The target is the 50S ribosomal protein L7ae from Nitrososphaerota.

Target sequence: MLKIEKALKEAVAGSKFKCGHKQALQSIKGSKLIVISRSADTTTRRELEQQALSAGVPIYQFDGNSTQLGKLCGKPFRVAVVALKTE

Starting minibinder: SLMDRARGATPEELSDLARREVRINMPGEPIDLDTPEALMAAFIKVIVREAKGGDGDDDDDDSPAVNEANDLGAYIWDDYMDYAKRLAAAS

This is the structural model for those sequences.
Amino acid sequence: MLKIEKALKEAVAGSKFKCGHKQALQSIKGSKLIVISRSADTTTRRELEQQALSAGVPIYQFDGNSTQLGKLCGKPFRVAVVALKTE
Amino acid sequence: SLMDRARGATPEELSDLARREVRINMPGEPIDLDTPEALMAAFIKVIVREAKGGDGDDDDDDSPAVNEANDLGAYIWDDYMDYAKRLAAAS
Repeated sequence: MLKIEKALKEAVAGSKFKCGHKQALQSIKGSKLIVISRSADTTTRRELEQQALSAGVPIYQFDGNSTQLGKLCGKPFRVAVVALKTE
Repeated sequence: SLMDRARGATPEELSDLARREVRINMPGEPIDLDTPEALMAAFIKVIVREAKGGDGDDDDDDSPAVNEANDLGAYIWDDYMDYAKRLAAAS
């Protein structure tokens, strides 16, 4: 919880992240971690799990809904998926 | 649809579309349409409201339409903010 939340806040401060499932999929190979909210739909979750496994990128299940994840990313919209970028 | 129009828009076209739709759908609200963050936040709210089919706001409602609307919002936000930064740097 705290370690992942700290990593997310650090990535947001450095602008090393992408919000949204399509943007996460597009950049999954450049990602160090995929964060998925509890409210992500089943189809989105399955697709991301498959792609992350293939790319060797770990997934973290954020303990909160997409509204809470959006606030952590500094966005005025709900965010179901965040990709934390290596660079 | 509004999502289709937003998806096909250049950042300049997106600016014009967002101003028009926010004025139509949020009349009298104190939104500074010349502030990029304020404009896009309002515009994305309009897009999401249309996907929900009304003003109802259920935090447990993650319908495919709402998920697609928020996903488009993330994309256009990044695209528009990059455009706004280029304009500010050019001035």

Nothing here was measured: every structure and every effect on binding is a computed prediction.

With asparagine in place of the binder's Asp58 and leucine in place of Ala74, predicted binding is diminished. Loop position 58 only grazes target Arg78 either way. In helix 4, Ala74 rests on target Cys19 and Phe77, and leucine also reaches Lys75. Binder Asn67 gains a hydrogen bond to target Thr44, but binder Glu68 and Asp78 lose their links to target Lys22 and Gln23. The extra bulk may displace the helix, and the starting design remains the parent.

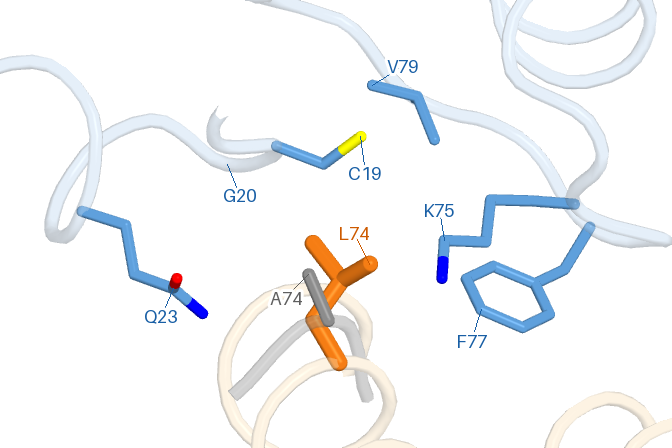
Leucine replacing Ala74 near target Cys19, Lys75 and Phe77, with the old side chain gray, the new one orange and target residues blue. Here and below, any dashes link polar atoms that lie close in one sampled model; the discussion ignores those that don't recur across predictions.

After asparagine replaces Asp71 in the binder's helix 4, the model shows a loss in affinity. Aspartate lies against target Gly20, His21 and Lys22 and hydrogen-bonds to the backbone of the latter two, while asparagine holds only His21. A target helix begins here, and the exposed backbone amides at the start of a helix suit a negative charge, which probably explains the preference.

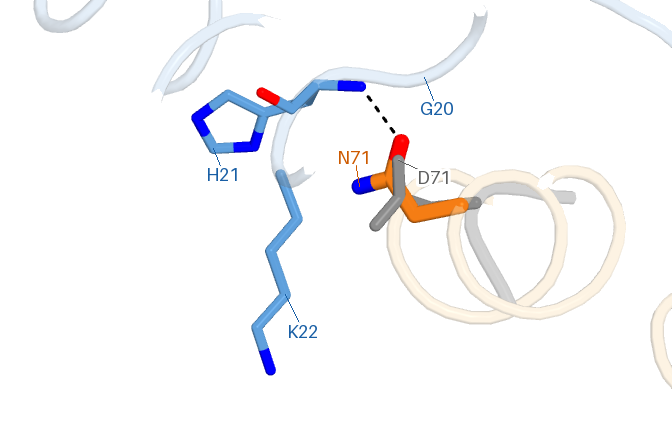
Asparagine replacing Asp71 beside target Gly20, His21 and Lys22.

Taken on its own, methionine in place of Asn67, also in helix 4, is predicted to be binding-neutral. It trades a hydrogen bond to target Asp41 for packing against His21, Ala40, Asp41, Thr44 and Ala80, while binder Asp78 loses its bond to target Gln23. Gains and losses may cancel, and the parent stands.

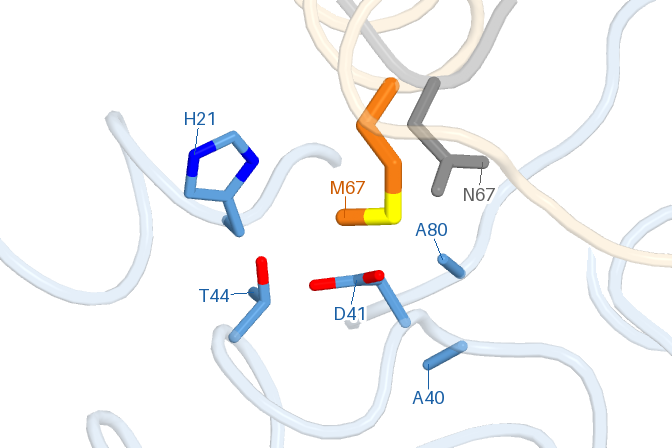
Methionine replacing Asn67 among target His21, Ala40, Asp41, Thr44 and Ala80.

For serine in place of the binder's Asp61 with methionine in place of Asp71, the computed verdict is strongly unfavorable. The model cannot place this binder reliably. In the parent, loop residue Asp61 makes a backbone hydrogen bond with target Arg78. Methionine cannot reproduce Asp71's hydrogen bonds, making it the likelier cause, though the substitutions are not separated.

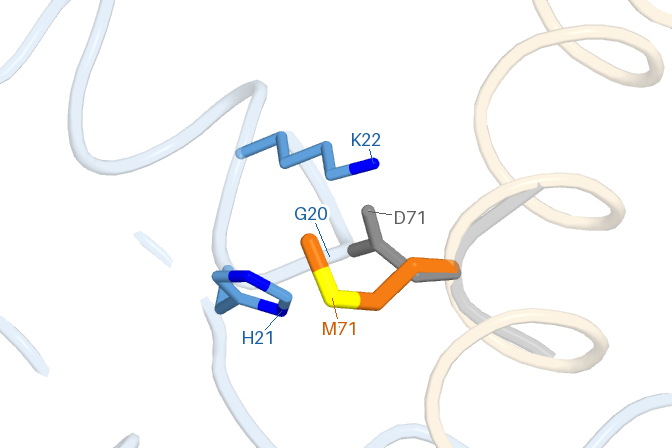
Methionine replacing Asp71 near target Gly20, His21 and Lys22, with the variant laid onto the parent's pose.

Against the parent, a design with arginine in place of Asp62 and asparagine in place of Val66 is predicted to be equivalent. Reversing the charge at loop position 62 removes a salt bridge to target Arg78 and a hydrogen bond to Ser39, but arginine still touches Ser39 and bonds to the Arg38 backbone. Position 66 remains marginal. The salt bridge seems replaceable, and the parent is kept.

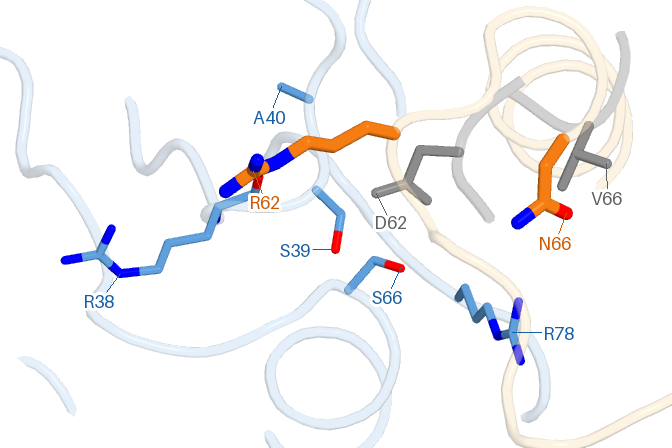
Arginine replacing Asp62 and asparagine replacing Val66, with target Arg38, Ser39 and Arg78.

With serine in place of Gly73 and asparagine in place of Asp78, both in the binder's helix 4, modelled binding is diminished. Serine settles against target Phe77, which glycine hardly reaches, but Asn78 gives up the hydrogen bond to target Gln23. Losing an acid near the target's lysines may outweigh the new packing, although either substitution could be responsible.

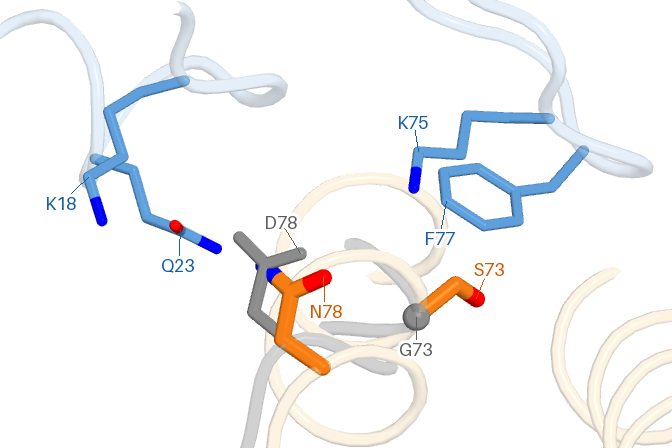
Asparagine replacing Asp78 and serine replacing Gly73, with target Lys18, Gln23, Lys75 and Phe77.

After threonine replaces Tyr75 in the binder's helix 4, the design shows a predicted gain in affinity. Both side chains merely brush target Gln23, and binder Glu68 loses its salt bridge to target Lys22, so the contacts do not explain the gain. This design becomes the parent.

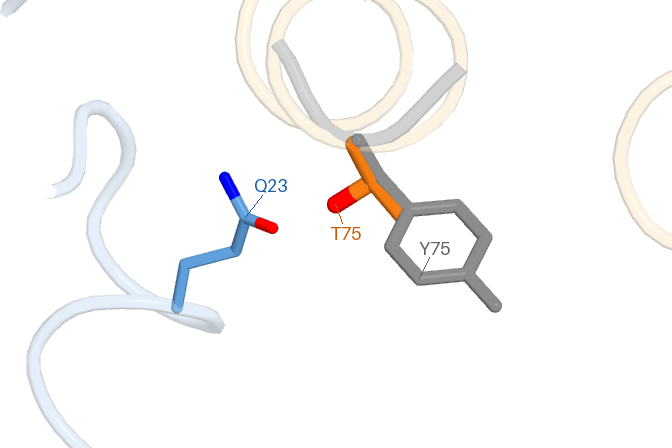
Threonine replacing Tyr75 near target Gln23.

Taken alone, alanine in place of the binder's Gly73 is predicted to favor binding. Its methyl group turns a glancing contact with target Phe77 into nonpolar packing. Alanine also stabilizes helices better than glycine does, so it may both fill a gap and steady helix 4. The new parent carries Ala73 and Thr75.

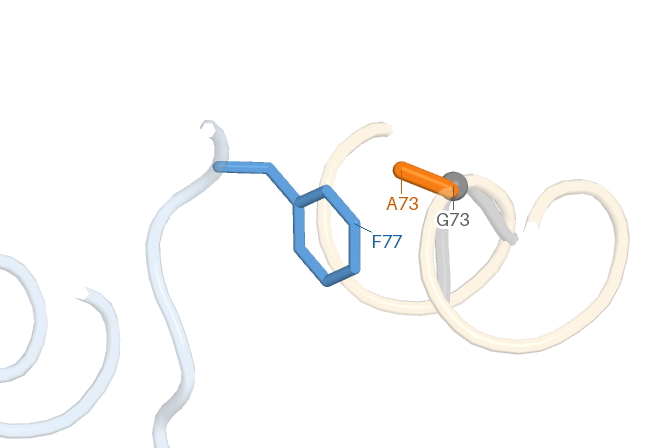
Alanine replacing Gly73 beside target Phe77.

For tryptophan in place of the binder's Ala74, the computed verdict is strongly unfavorable. In the parent, alanine fits against target Cys19 and Phe77 while its backbone hydrogen-bonds to Gln23. With tryptophan, no dependable binding arrangement emerges. Read alongside the leucine design, this suggests that the helix lies too close to the target here to admit a large side chain.

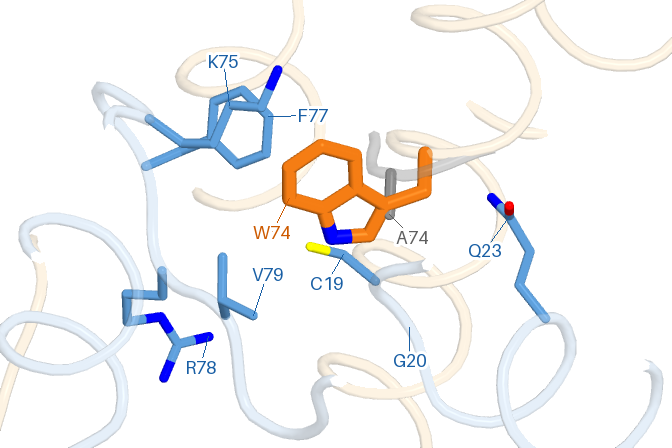
Tryptophan replacing Ala74 among target Cys19, Gly20, Gln23 and Phe77.

Compared with the parent, a design with tryptophan in place of Asn70 and asparagine in place of Asp71 is expected to bind more weakly. Trp70, in helix 4, lies against target Phe77 and Arg78 but forfeits asparagine's hydrogen bond to the Arg78 backbone. Asn71 keeps the bonds to the target's His21 and Lys22 backbone this time, yet loses contact with Gly20 and lacks the charge.

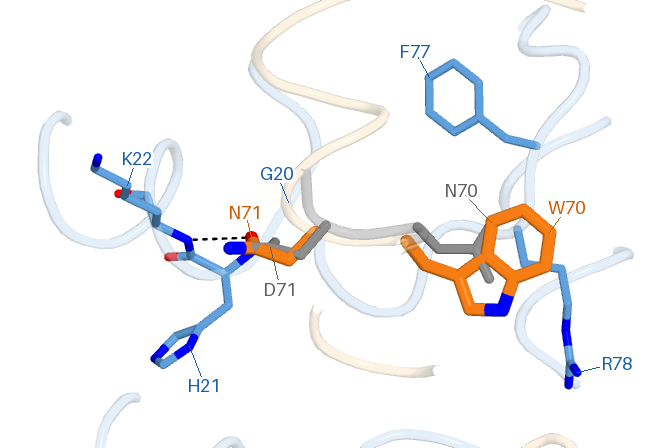
Asparagine replacing Asp71 and tryptophan replacing Asn70, with target Gly20, His21, Lys22, Phe77 and Arg78.

With methionine in place of the binder's Asp61 and asparagine in place of Ala73, predicted binding is diminished. Met61 loses the backbone hydrogen bond with target Arg78 and finds no lasting partner. Asn73 still touches target Phe77, but binder Asn70 releases the Arg78 backbone. A larger, polar residue at 73 may unsettle this patch, though the loop substitution could also contribute.

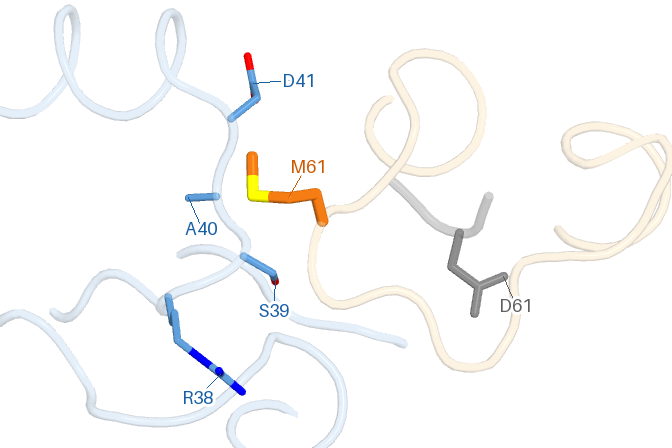
Methionine replacing Asp61 near target Arg38, Ser39 and Asp41, with the old binder laid onto the new pose.

After tryptophan alone replaces Asn70, the binder shows computed parity with the parent, which is retained. Packing against target Phe77 and Arg78 apparently offsets the lost backbone hydrogen bond and the loss of binder Asp62's salt bridge to target Arg78. This points to Asn71 as the liability in the earlier pairing. Since its hydrogen bonds survived there, the charge itself probably matters.

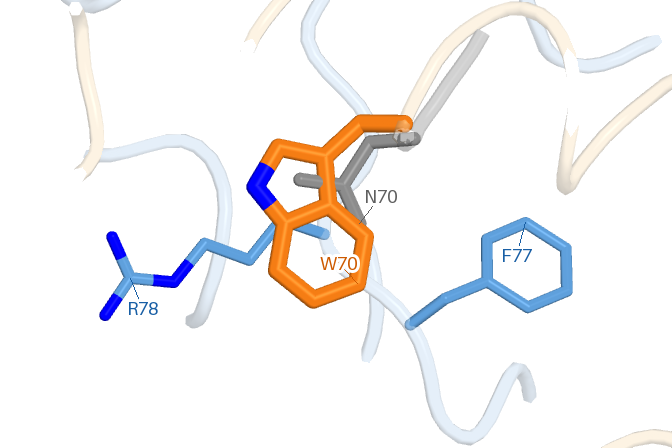
Tryptophan replacing Asn70 beside target Phe77 and Arg78.

On its own, histidine in place of the binder's Ala73 is predicted to disfavor binding. The ring still meets target Phe77, but binder Asp62 and Asn70 lose their polar links to target Arg78, and binder Ala74 loses its backbone bond to Gln23. A gap that suits a methyl group may accept a ring only by shifting the helix.

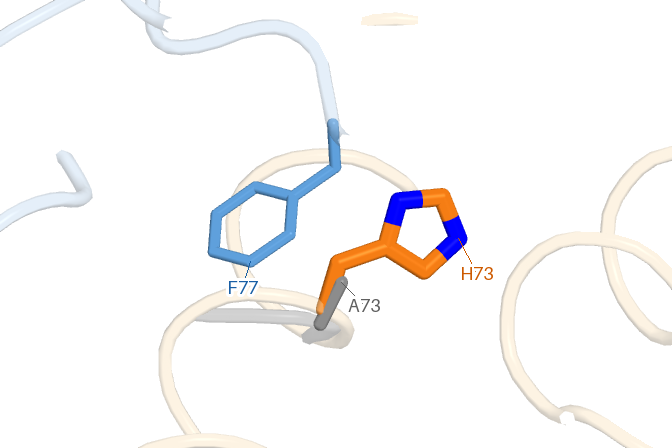
Histidine replacing Ala73 beside target Phe77.

For asparagine in place of the binder's Asp62 with alanine in place of Asp71, the modelled verdict is strongly unfavorable. The complex no longer has a trustworthy arrangement. The pair removes the acids that engage target Arg78 and the His21 and Lys22 backbone. Because an earlier design tolerates arginine at 62, suspicion falls mainly on Ala71.

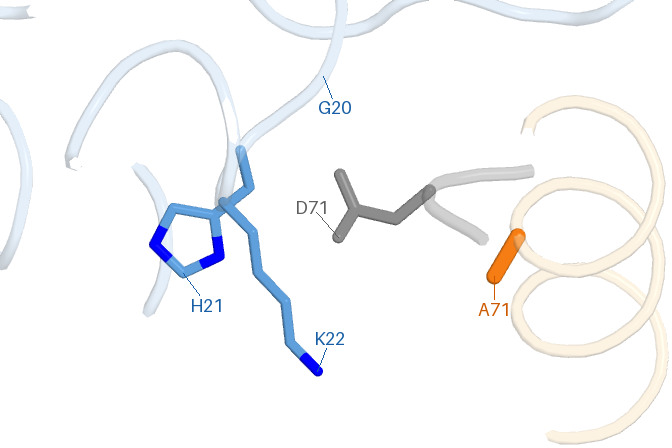
Alanine replacing Asp71 near target Gly20, His21 and Lys22.

Relative to the parent, a design with glutamate in place of both Asp71 and Asp78 is predicted to be weaker. Glu71 keeps the bond to the target's His21 backbone but misses Lys22. Glu78 preserves the parent's salt bridge to target Lys18 but loses Gln23, and binder Ala74 comes away from target Cys19 and Gln23. Both charges are intact, so side-chain length seems to matter at one or both positions.

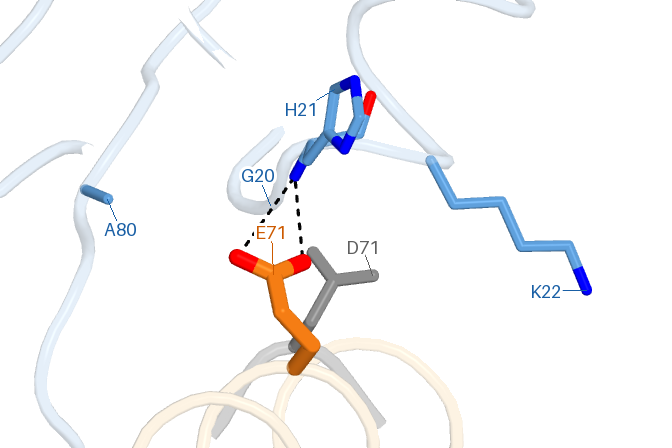
Glutamate replacing Asp71 beside target Gly20, His21 and Lys22.

With glutamine in place of the binder's Asp61 and tyrosine in place of Ala73, computed binding is greatly diminished. Gln61 loses the backbone bond with target Arg78, although nearby loop aspartates gain salt bridges. Tyr73 touches target Phe77, but Ala41 and Ile44 of the binder's helix 3 part from target Pro76 and Phe77, and binder Asp78 loses target Lys18. As with histidine, the ring may be wedging the surfaces apart, though it is not tested alone.

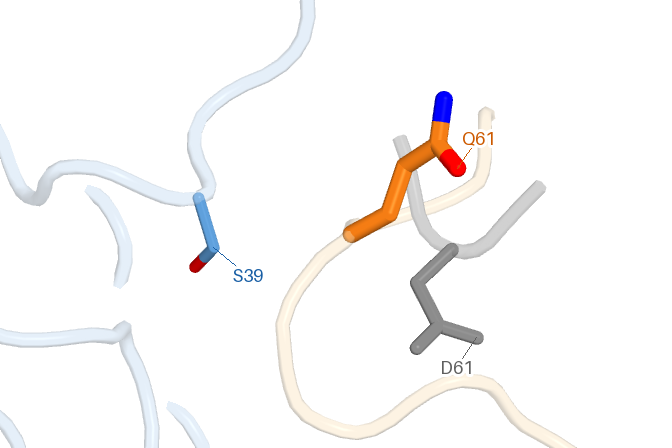
Glutamine replacing Asp61 near target Ser39, with the old binder laid onto the new pose.

After histidine replaces Trp77 in the binder's helix 4, the model shows a loss in affinity. Tryptophan spans target Lys75, Pro76 and Phe77, whereas histidine covers only the latter two. The smaller, more polar ring probably buries less of this loop, and a new salt bridge from binder Asp78 to target Lys75 does not make up the difference.

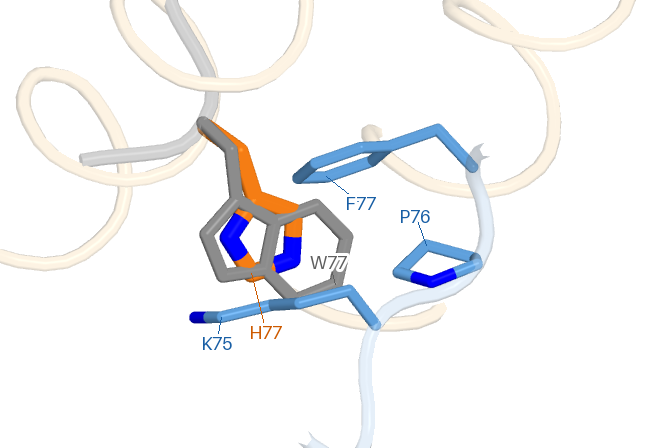
Histidine replacing Trp77 against target Lys75, Pro76 and Phe77.

By itself, isoleucine in place of the binder's Asp78 is predicted to disfavor binding strongly. The salt bridge to target Lys18 and hydrogen bond to Gln23 disappear, as does binder Ala74's backbone bond to Gln23. A hydrocarbon side chain offers these polar partners nothing, which likely accounts for the large drop.

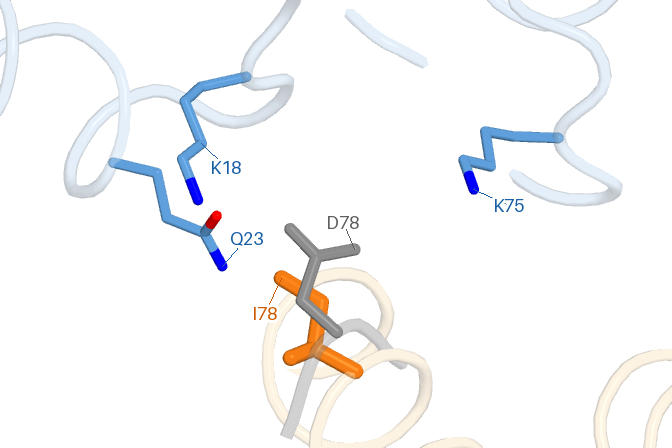
Isoleucine replacing Asp78 near target Lys18, Gln23 and Lys75.

For arginine in place of the binder's Asp16 with glutamine in place of Asp60, the predicted verdict is favorable. Neither position, in helix 2 and the acidic loop respectively, makes sustained contact with the target before or after. The pair makes the binder less negative, but the contacts do not explain the gain or show which substitution earns it. Both are carried forward.

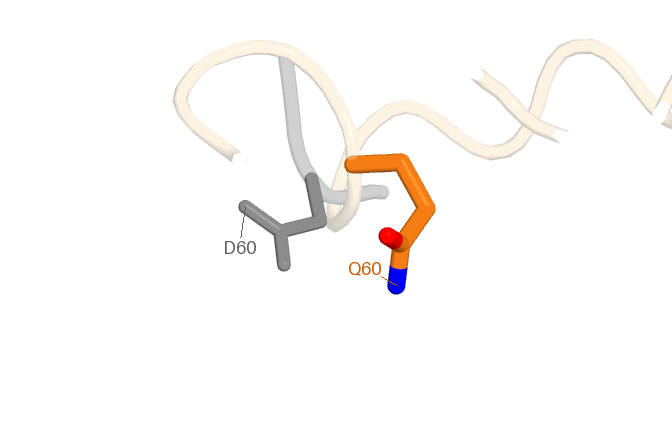
Glutamine replacing Asp60, with no target residue close enough to be drawn.

This design is the best overall, combining Arg16, Gln60, Ala73 and Thr75. It is predicted to bind far better than the starting minibinder, with a confidently modelled interface.

Final sequence: SLMDRARGATPEELSRLARREVRINMPGEPIDLDTPEALMAAFIKVIVREAKGGDGDDDQDDSPAVNEANDLAATIWDDYMDYAKRLAAAS

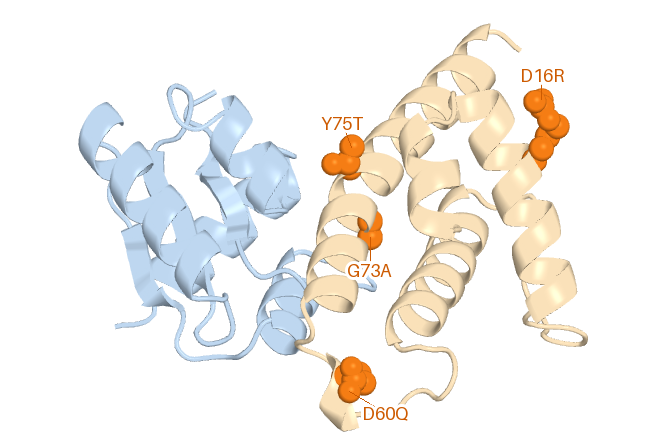
The final complex, with the target pale blue, the binder pale orange and side chains that differ from the start as orange spheres.

For this target, the predictions favor a closely seated helix with an aspartate on either side of a small nonpolar patch. Binder Asp71 meets the backbone of target His21 and Lys22, and binder Asp78 engages target Lys18 and Gln23. Every design that neutralizes or lengthens these acids fares worse. Between them, binder positions 73 and 74 favor alanine against target Phe77, with Ala74 also touching Cys19, and bulky residues are best avoided. Binder position 77 favors tryptophan's broad ring over target Lys75, Pro76 and Phe77, supported by the binder's Ala41 and Ile44, which were never varied. Threonine is preferred to tyrosine at binder position 75, for unclear reasons, while positions 62, 67 and 70 tolerate quite different side chains without a predicted gain.